The binder, a nanobody, covered a largely helical surface of the hydrogenase maturation factor HypA from the PVC group. The helices offered hydrophobic and aromatic side chains among polar and charged ones, and an adjoining loop carried acidic groups. All structures and binding outcomes described here were computed, and none was measured.

Target sequence: MHEVSICQSVIESLYRELSCRNIPPQRVTRVVLAVGALRQVVPDFMQEAFRMLTRDTELDHCELELKIVPVSLECSHCRRTFPCERPTFQCPGCGSEEIMIRGGDGIALESISVETGHPGEEDGRCDA

Starting binder sequence: QVQLVESGGGLVQAGGSLRLSCAASGIISSIYLMGWYRQAPGKERELVAGIFSSSGFTYYADSVKGRFTISRDNAKNTVYLQMNSLKPEDTAVYYCAAGPGNFLGEKYWGQGTQVTVSS

Co-folded model of the target and the binder:
């Protein structure tokens, strides 16, 4: 996975959220990104890409925090969820091979930290 | 590598309108964000508006929301800033910016165009 492309998408998502909530980007101090383990990102490369894309912008002072989300599987037969600890695709409960990925394959903005605690926003509701 | 040429600045009365253009040339296929910054005398450069290449999503500084509109003509590799209801506080040098355009995270800047709003 190309860490620069991921960070570009993250930054666009961040601007969408800030615009919707009427928050100036220069007030953002930290962004927490939940990254699924299946994306196989290199944390140091993610940090370098983020710094490269935010340097000399309104987000110049914004820090990126990464949380790696482990892979979670779900059996389609018995609905049991379990971690992916071995290279096997069988349900440990019923033996079924009909397994789907439940978590650990996505990327999501988990939180945005903003300096100064007086949000003067009116509604704050964002409709798609 | 990437060259940005601004045009459309000038002197205008308060309440008037101007349209800025920024034509991009060179190796532009990797640019993900283009936009306009401004710098007034004695102030830091600030983002005015931006447009993302992937989605066309637009972003505006609070001070210009509802008055300024950014748009893009992909066929001409040109970005526009329509500025309406101009105020003396909008007086600044306006810079087109694009980037990053390569592995080194380089950003490209135009030479700037002066916008002066008289009261």
């Amino acid at each position: 996975m190309h860490e620069v492309s991921i960070c570009q998408s993250v930054i666009e998502s961040l601007y969408r959220e800030l615009s919707c909530r009427n928050i100036p980007p220069q007030r953002v101090t930290r962004v927490v990104l939940a990254v699924g383990a299946l994306r196989q990102v290199v944390p140091d490369f993610m940090q370098e890409a983020f710094r490269m894309l935010t340097r000399d912008t309104e987000l110049d002072h914004c820090e990126l925090e990464l949380k790696i989300v482990p892979v979670s599987l779900e059996c389609s037969h018995c609905r049991r969820t379990f971690p992916c600890e071995r290279p096997t695709f069988q349900c440990p409960g019923c033996g079924s091979e009909e397994i789907m990925i439940r978590g650990g394959d996505g990327i999501a903005l988990e939180s945005i930290s903003v300096e100064t605690g007086h949000p003067g926003e009116e509604d704050g509701r964002c409709d798609a | 590598q990437v060259q940005l040429v601004e045009s459309g600045g000038g002197l205008v009365q308060a309440g008037g309108s101007l349209r800025l253009s920024c034509a991009a040339s060179g190796i532009i296929s990797s640019i993900y964000l283009m936009g306009w910054y401004r710098q007034a005398p004695g102030k830091e450069r600030e983002l005015v508006a931006g447009i993302f290449s992937s989605s066309g999503f637009t972003y505006y500084a609070d001070s210009v929301k509802g008055r300024f509109t950014i748009s893009r003509d992909n066929a001409k590799n040109t970005v526009y800033l329509q500025m309406n209801s101009l105020k003396p506080e909008d007086t600044a040098v306006y810079y087109c910016a694009a980037g990053p355009g390569n592995f080194l995270g380089e950003k490209y800047w135009g030479q700037g165009t002066q916008v002066t709003v008289s009261s």

Residues are numbered sequentially along each chain, not by an antibody scheme. All three of the binder's complementarity-determining regions (CDRs) reached the starting interface. Tyr32 of CDR1 lay against target Gln8 and Leu53, and Pro100 of CDR3 also met Leu53. In CDR2, Phe52, Phe57 and Tyr59 gathered around target Tyr15, while Ser54 and Ser55 hydrogen-bonded to target Glu12. Framework residues Leu47 and Lys65 reached target Glu58 and Asn22, respectively. This design served as the first lead.

## Trial 1: positions 59 and 105

The mutations p.Tyr59Phe + p.Gly105Trp altered a CDR2 tyrosine resting on target Tyr15, Ser19 and Pro25, and a CDR3 glycine that grazed target Met52 and Arg55. Against the current lead, they were predicted to leave the nanobody a poorer binder. No reliable bound arrangement emerged, so the loss of the hydroxyl could not be separated from the added bulk of tryptophan.

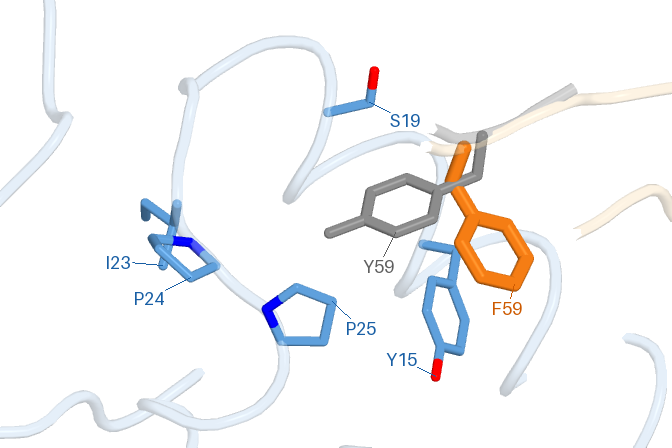
The binder's p.Tyr59Phe, with the old side chain in gray, the new one in orange, and target residues including Tyr15, Ser19 and Pro25 in blue. Each close-up shows one of several predicted models, with close polar atoms joined by dashes; the text counts only contacts that most of the models share.

## Trial 2: positions 105 and 107

Before p.Gly105Pro + p.Lys107Arg, both CDR3 residues made only glancing contact, Gly105 with target Met52 and Arg55, and Lys107 with target Thr57. The predicted binding verdict was strongly favorable, and the variant became the current lead. Pro105 settled against target Met52, Arg107 brushed target Asp56 and Thr57, and binder Asn102 gained a backbone hydrogen bond to target Gln8. Proline may have stiffened the loop while supplying a nonpolar surface, although neither mutation was tested alone.

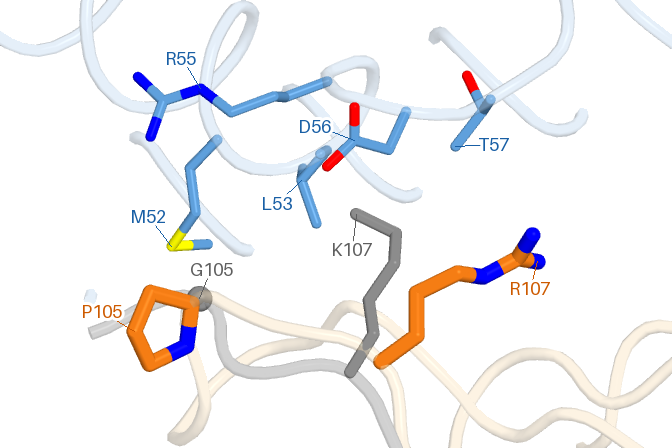
The mutations p.Gly105Pro + p.Lys107Arg beside target Met52, Leu53, Arg55, Asp56 and Thr57.

## Trial 3: positions 32 and 102

The pair p.Tyr32Phe + p.Asn102Leu removed polar groups near target Gln8, which Tyr32 lay against and Asn102 held through a backbone hydrogen bond. Asn102 also contacted target Val4. According to the prediction, the pair probably impaired binding severely. The variant could not be placed with confidence, leaving no contacts to show which mutation was responsible.

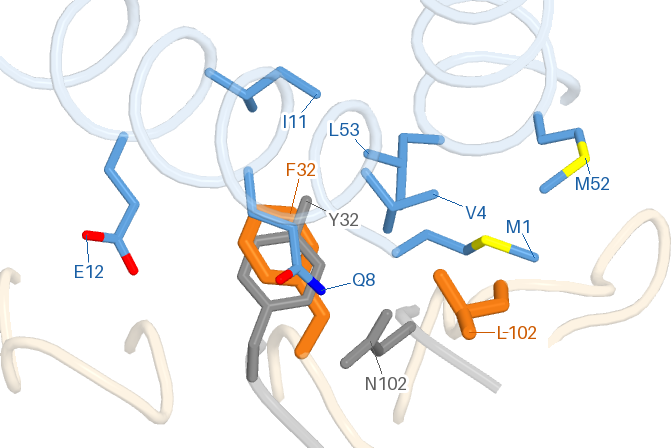
The mutations p.Tyr32Phe + p.Asn102Leu among target residues including Val4, Gln8, Ile11 and Leu53.

## Trial 4: position 104

The mutation p.Leu104Gly removed a CDR3 side chain that had no consistent contact with the target. Compared with the current lead, the result was predicted to be a much poorer binder. Its position on the target was uncertain. Because glycine allows unusual backbone freedom, it may have loosened a loop shape that leucine had supported.

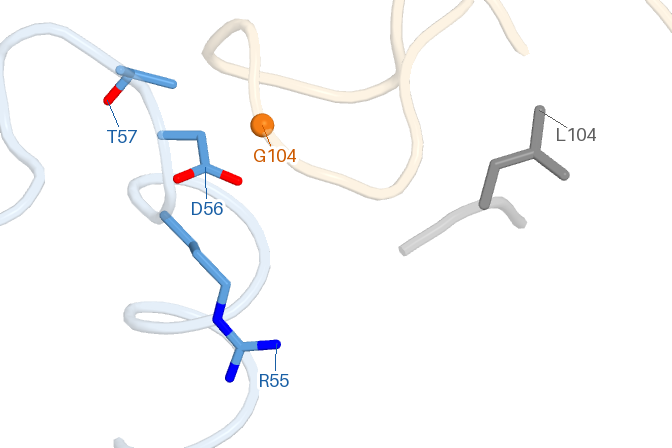
The p.Leu104Gly variant superimposed on the earlier design's pose, near target Arg55, Asp56 and Thr57.

## Trial 5: position 100

In p.Pro100Met, a flexible side chain replaced the CDR3 proline seated on target Leu53 and Thr57. The computed verdict on binding was unfavorable. Met100 only skimmed Leu53, and the backbone hydrogen bond to target Gln8 passed from binder Asn102 to Gly101. This shift suggested that the compact ring had helped position the loop.

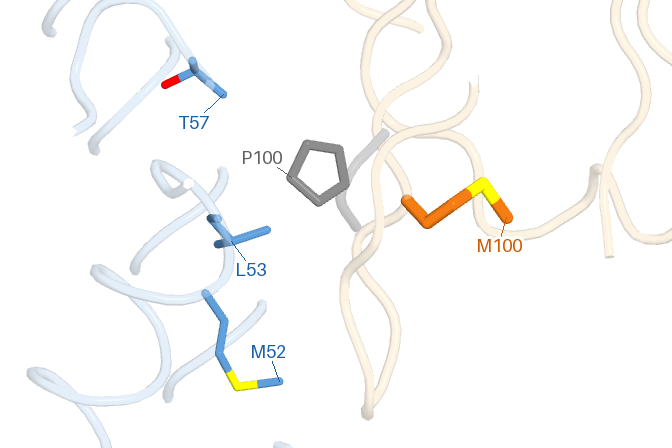
The mutation p.Pro100Met facing target Met52, Leu53 and Thr57.

## Trial 6: positions 59 and 105

The mutations p.Tyr59Met + p.Pro105Val replaced rings that lay against target Tyr15 and Met52, respectively. As modelled, they probably weakened binding greatly. No dependable complex was obtained. Both replacements were hydrophobic, so ring shape or rigidity may have mattered at one or both sites.

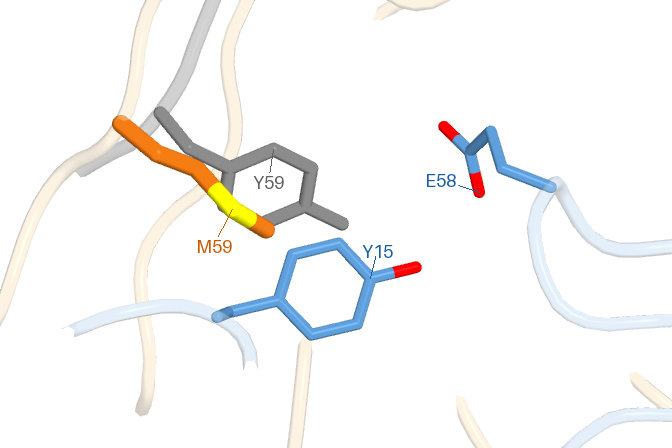
The mutation p.Tyr59Met with target Tyr15 and Glu58.

## Trial 7: position 55

The mutation p.Ser55Lys put a long, positive side chain in place of the CDR2 serine hydrogen-bonded to target Glu12. It was predicted to make a far poorer binder than the current lead, and the bound geometry was unresolved. Although lysine can pair with glutamate, it may have been too long for this site or been repelled by nearby target Arg16.

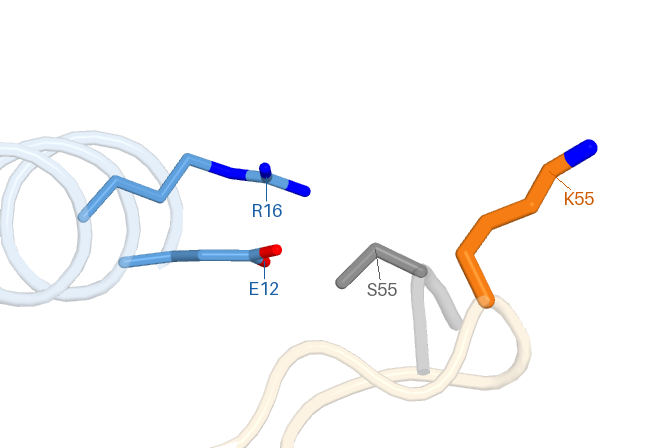
The p.Ser55Lys variant superimposed on the earlier design's pose, beside target Glu12 and Arg16.

## Trial 8: positions 33 and 106

The pair p.Leu33Arg + p.Glu106Arg changed residues in CDR1 and CDR3 that made no persistent target contact. The predicted verdict was favorable, and both mutations joined those of trial 2 in the current lead. Arg33 hydrogen-bonded to the backbone of target Leu53, and binder Arg107 to that of target Asp56, while Arg106 still lacked a steady partner. Arginine's reach at position 33 plausibly helped, as might the added positive charge near target Asp56 and Glu58, but the contributions were not isolated.

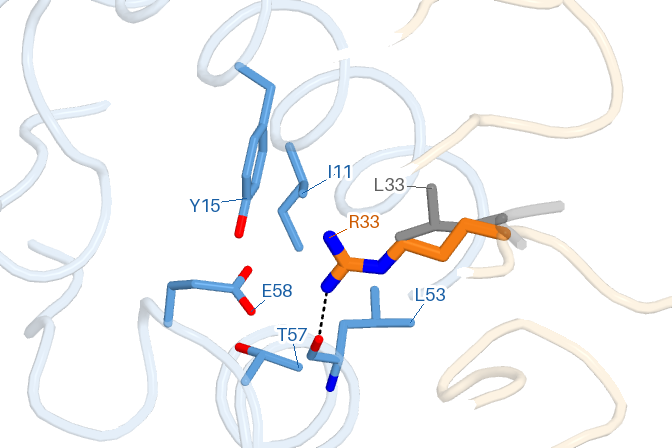
The mutation p.Leu33Arg among target Ile11, Tyr15, Leu53, Thr57 and Glu58.

## Trial 9: positions 100 and 101

Before p.Pro100Val + p.Gly101Ile, the CDR3 proline rested on target Leu53 and Thr57, and the glycine lightly touched target Gln8, Met52 and Leu53. In the prediction, the pair probably made little difference to binding, and it was not retained. Val100 lost regular contact, whereas Ile101 lay against target Val4, Gln8 and Leu53. Among other shifts, binder Arg33 moved its hydrogen bond from target Leu53 to Tyr15. The gains and losses appeared to cancel.

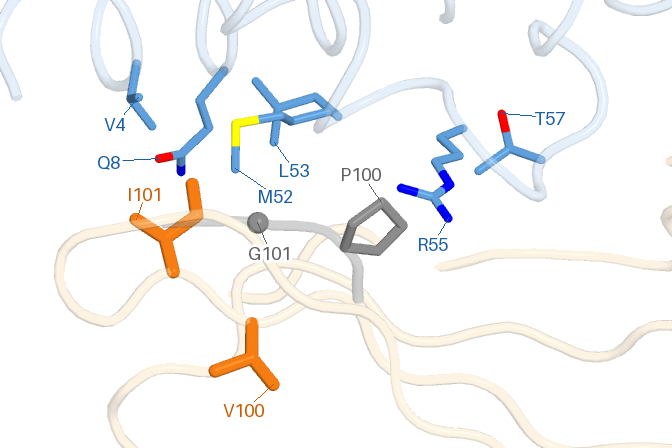
The mutations p.Pro100Val + p.Gly101Ile with target residues including Val4, Gln8, Leu53 and Thr57.

## Trial 10: positions 33 and 52

The mutations p.Arg33Pro + p.Phe52Tyr replaced the arginine bonded to the backbone of target Leu53 and added a hydroxyl to the CDR2 ring against target Glu12 and Tyr15. Relative to the current lead, the variant was expected to be a much poorer binder. It had no trustworthy placement. Proline could not have donated arginine's hydrogen bond and may have distorted CDR1, though the new hydroxyl could also have contributed.

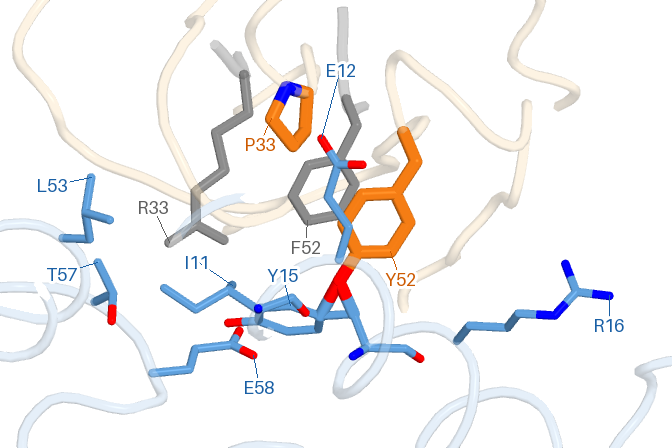
The mutations p.Arg33Pro + p.Phe52Tyr near target residues including Glu12, Tyr15 and Leu53.

## Trial 11: positions 32 and 33

The pair p.Tyr32Gln + p.Arg33His changed neighbors in CDR1. Tyr32 had lain against target Gln8 and hydrogen-bonded to its backbone, and Arg33 had bonded to the backbone of target Leu53. The modelled verdict was strongly unfavorable. Gln32 scarcely reached Gln8, His33 had no lasting contact, and binder Arg107 lost its bond to target Asp56. Glutamine probably lacked the ring's packing surface, and histidine the reach of arginine.

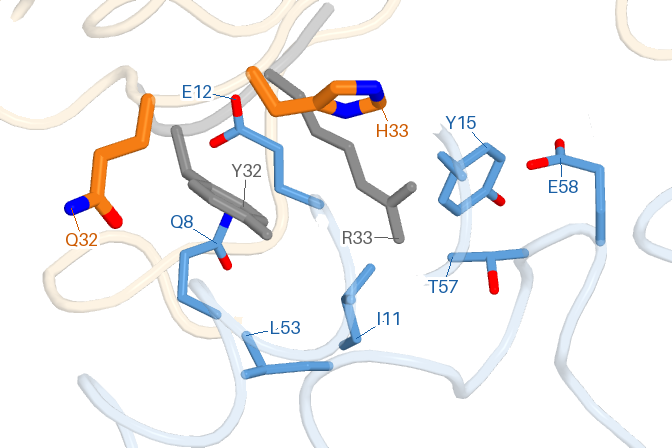
The mutations p.Tyr32Gln + p.Arg33His opposite target residues including Gln8, Tyr15, Leu53 and Glu58.

## Trial 12: positions 57 and 107

The mutations p.Phe57Glu + p.Arg107Tyr removed a CDR2 ring covering target Tyr15 and Arg16, and the CDR3 arginine bonded to the backbone of target Asp56. By the computed result, they probably impaired binding substantially. Glu57 only grazed Arg16, while Tyr107 hydrogen-bonded to the backbone of target Leu53 and lay against Thr57. Binder Tyr32 and Arg33 gained contacts, but Pro100 and Asn102 lost some. The new interactions apparently failed to offset the losses, including the aromatic cover on target Tyr15.

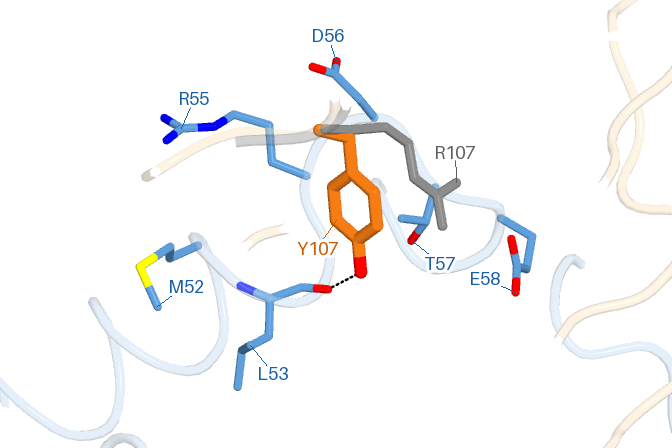
The mutation p.Arg107Tyr beside target residues including Leu53, Asp56 and Thr57.

## Trial 13: positions 33 and 107

The pair p.Arg33Leu + p.Arg107Ser replaced the arginines hydrogen-bonded to the target backbone at Leu53 and Asp56. Against the current lead, it was predicted to leave a far poorer binder. No convincing complex emerged, but losing both long, positive hydrogen-bond donors was a plausible cause. Earlier leads had tolerated Leu33, so Ser107 or the combination may have mattered more.

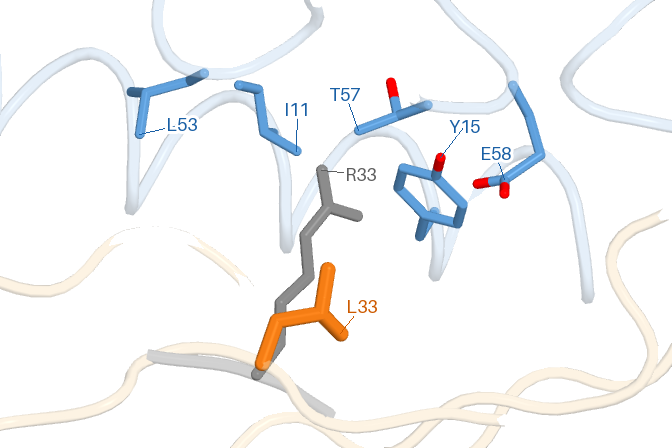
The mutation p.Arg33Leu, with the variant superimposed on the earlier design's pose, near target residues including Tyr15, Leu53 and Glu58.

## Trial 14: positions 32 and 102

Both residues changed by p.Tyr32Trp + p.Asn102Ser had hydrogen-bonded to target Gln8. Tyr32 also lay against it, and Asn102 against target Val4. The predicted verdict was essentially neutral, and the current lead was kept. Trp32 spread across target Gln8, Ile11, Glu12 and Leu53 and hydrogen-bonded to Glu12. Ser102 kept the backbone bond but lost Val4. A larger ring thus seemed to fit, although its broader contact brought no net gain in this pairing.

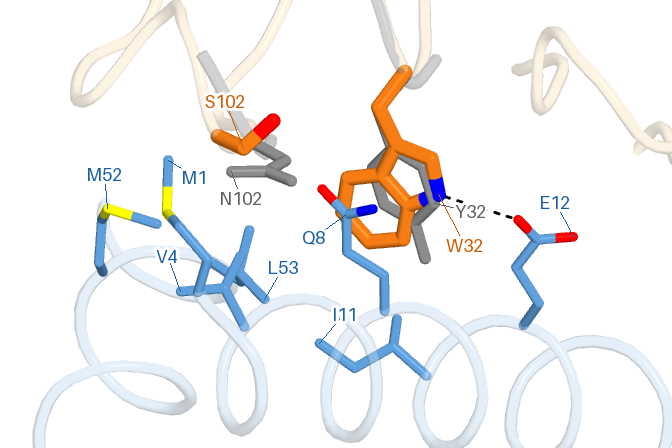
The mutations p.Tyr32Trp + p.Asn102Ser with target residues including Val4, Gln8, Ile11, Glu12 and Leu53.

## Trial 15: positions 32 and 100

The mutations p.Tyr32Arg + p.Pro100Thr replaced the tyrosine at target Gln8 and the proline on target Leu53 and Thr57. As modelled, they probably caused a large loss of binding. Arg32 still met Gln8, but Thr100 hardly reached Leu53. Binder Leu104 moved onto target Met52, and Pro105 onto target Val4 and Leu53, while binder Asn102 and Arg107 lost their hydrogen bonds. The more polar replacements seemed to have reseated CDR3 less favorably.

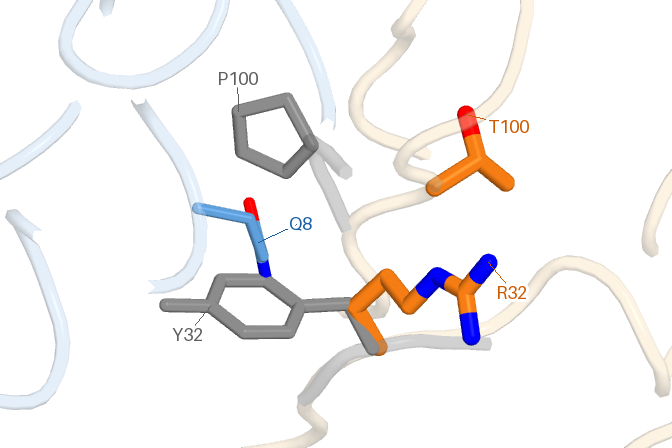
The mutations p.Tyr32Arg + p.Pro100Thr near target Gln8, with the old binder superimposed on the new pose.

## Trial 16: position 32

The mutation p.Tyr32Phe removed the hydroxyl from the tyrosine that lay against target Gln8 and hydrogen-bonded to its backbone. It was predicted to make a better binder than the current lead and was retained. Phe32 nestled against target Gln8, Ile11 and Leu53. Binder Arg33 gained packing and a hydrogen bond with target Tyr15, plus a salt bridge to target Glu58. Meanwhile, binder Pro100 lost target Thr57, and Asn102 lost target Val4 and Gln8.

With no hydroxyl to satisfy, the ring probably sat more comfortably on the hydrophobic patch. The contrast with trial 3 cast suspicion on p.Asn102Leu, although the backgrounds also differed at positions 33 and 106.

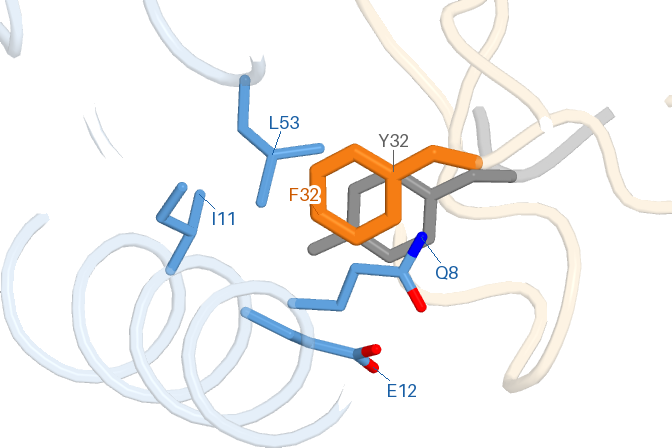
The mutation p.Tyr32Phe beside target Gln8, Ile11, Glu12 and Leu53.

## The final design and the target's preferences

The best design came from trial 16 and carried p.Tyr32Phe + p.Leu33Arg + p.Gly105Pro + p.Glu106Arg + p.Lys107Arg. It was predicted to bind far better than the starting nanobody, with a confidently modelled interface.

Final binder sequence: QVQLVESGGGLVQAGGSLRLSCAASGIISSIFRMGWYRQAPGKERELVAGIFSSSGFTYYADSVKGRFTISRDNAKNTVYLQMNSLKPEDTAVYYCAAGPGNFLPRRYWGQGTQVTVSS

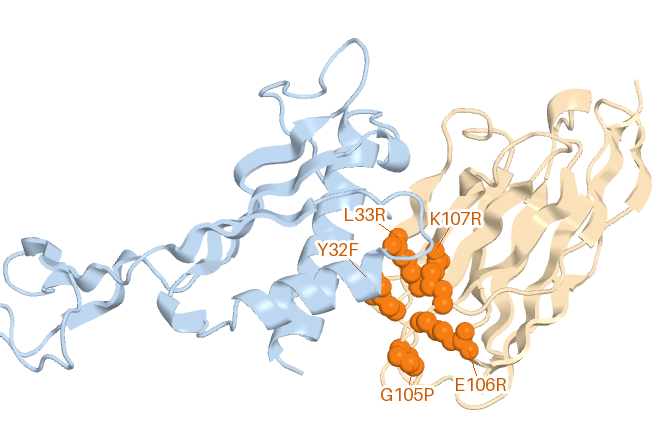
The whole final complex, with the target in pale blue, the binder in pale orange, and side chains that differ from the start as orange spheres.

On the target's helices, the predictions favored rings. Binder position 32 suited an aromatic side chain, with phenylalanine preferred to tyrosine against target Gln8, Ile11 and Leu53. Binder Phe52, Phe57 and Tyr59 surrounded target Tyr15, while the small, polar Ser55 bonded to target Glu12. In CDR3, Pro100 covered target Leu53, and Pro105 may have helped shape the loop.

Toward the acidic loop, the predictions favored long, positive hydrogen-bond donors. Binder Arg33 linked target Tyr15, Glu58 and the Leu53 backbone, and Arg107 reached the backbone of target Asp56. The framework completed the interface, with Tyr37 and Leu47 at target Glu58, Trp109 at target Asp56, and Lys65 at target Asn22.

The predictions most directly disfavored lysine at binder position 55, glycine at 104 and, less strongly, methionine at 100. Paired mutations argued more tentatively against glutamine or arginine at 32, leucine at 102, and replacing the CDR2 aromatics or the arginines at 33 and 107. Added contacts alone did not ensure better predicted binding, and the favored design combined aromatic packing on the helices with arginines that reached the target's backbone and acidic loop.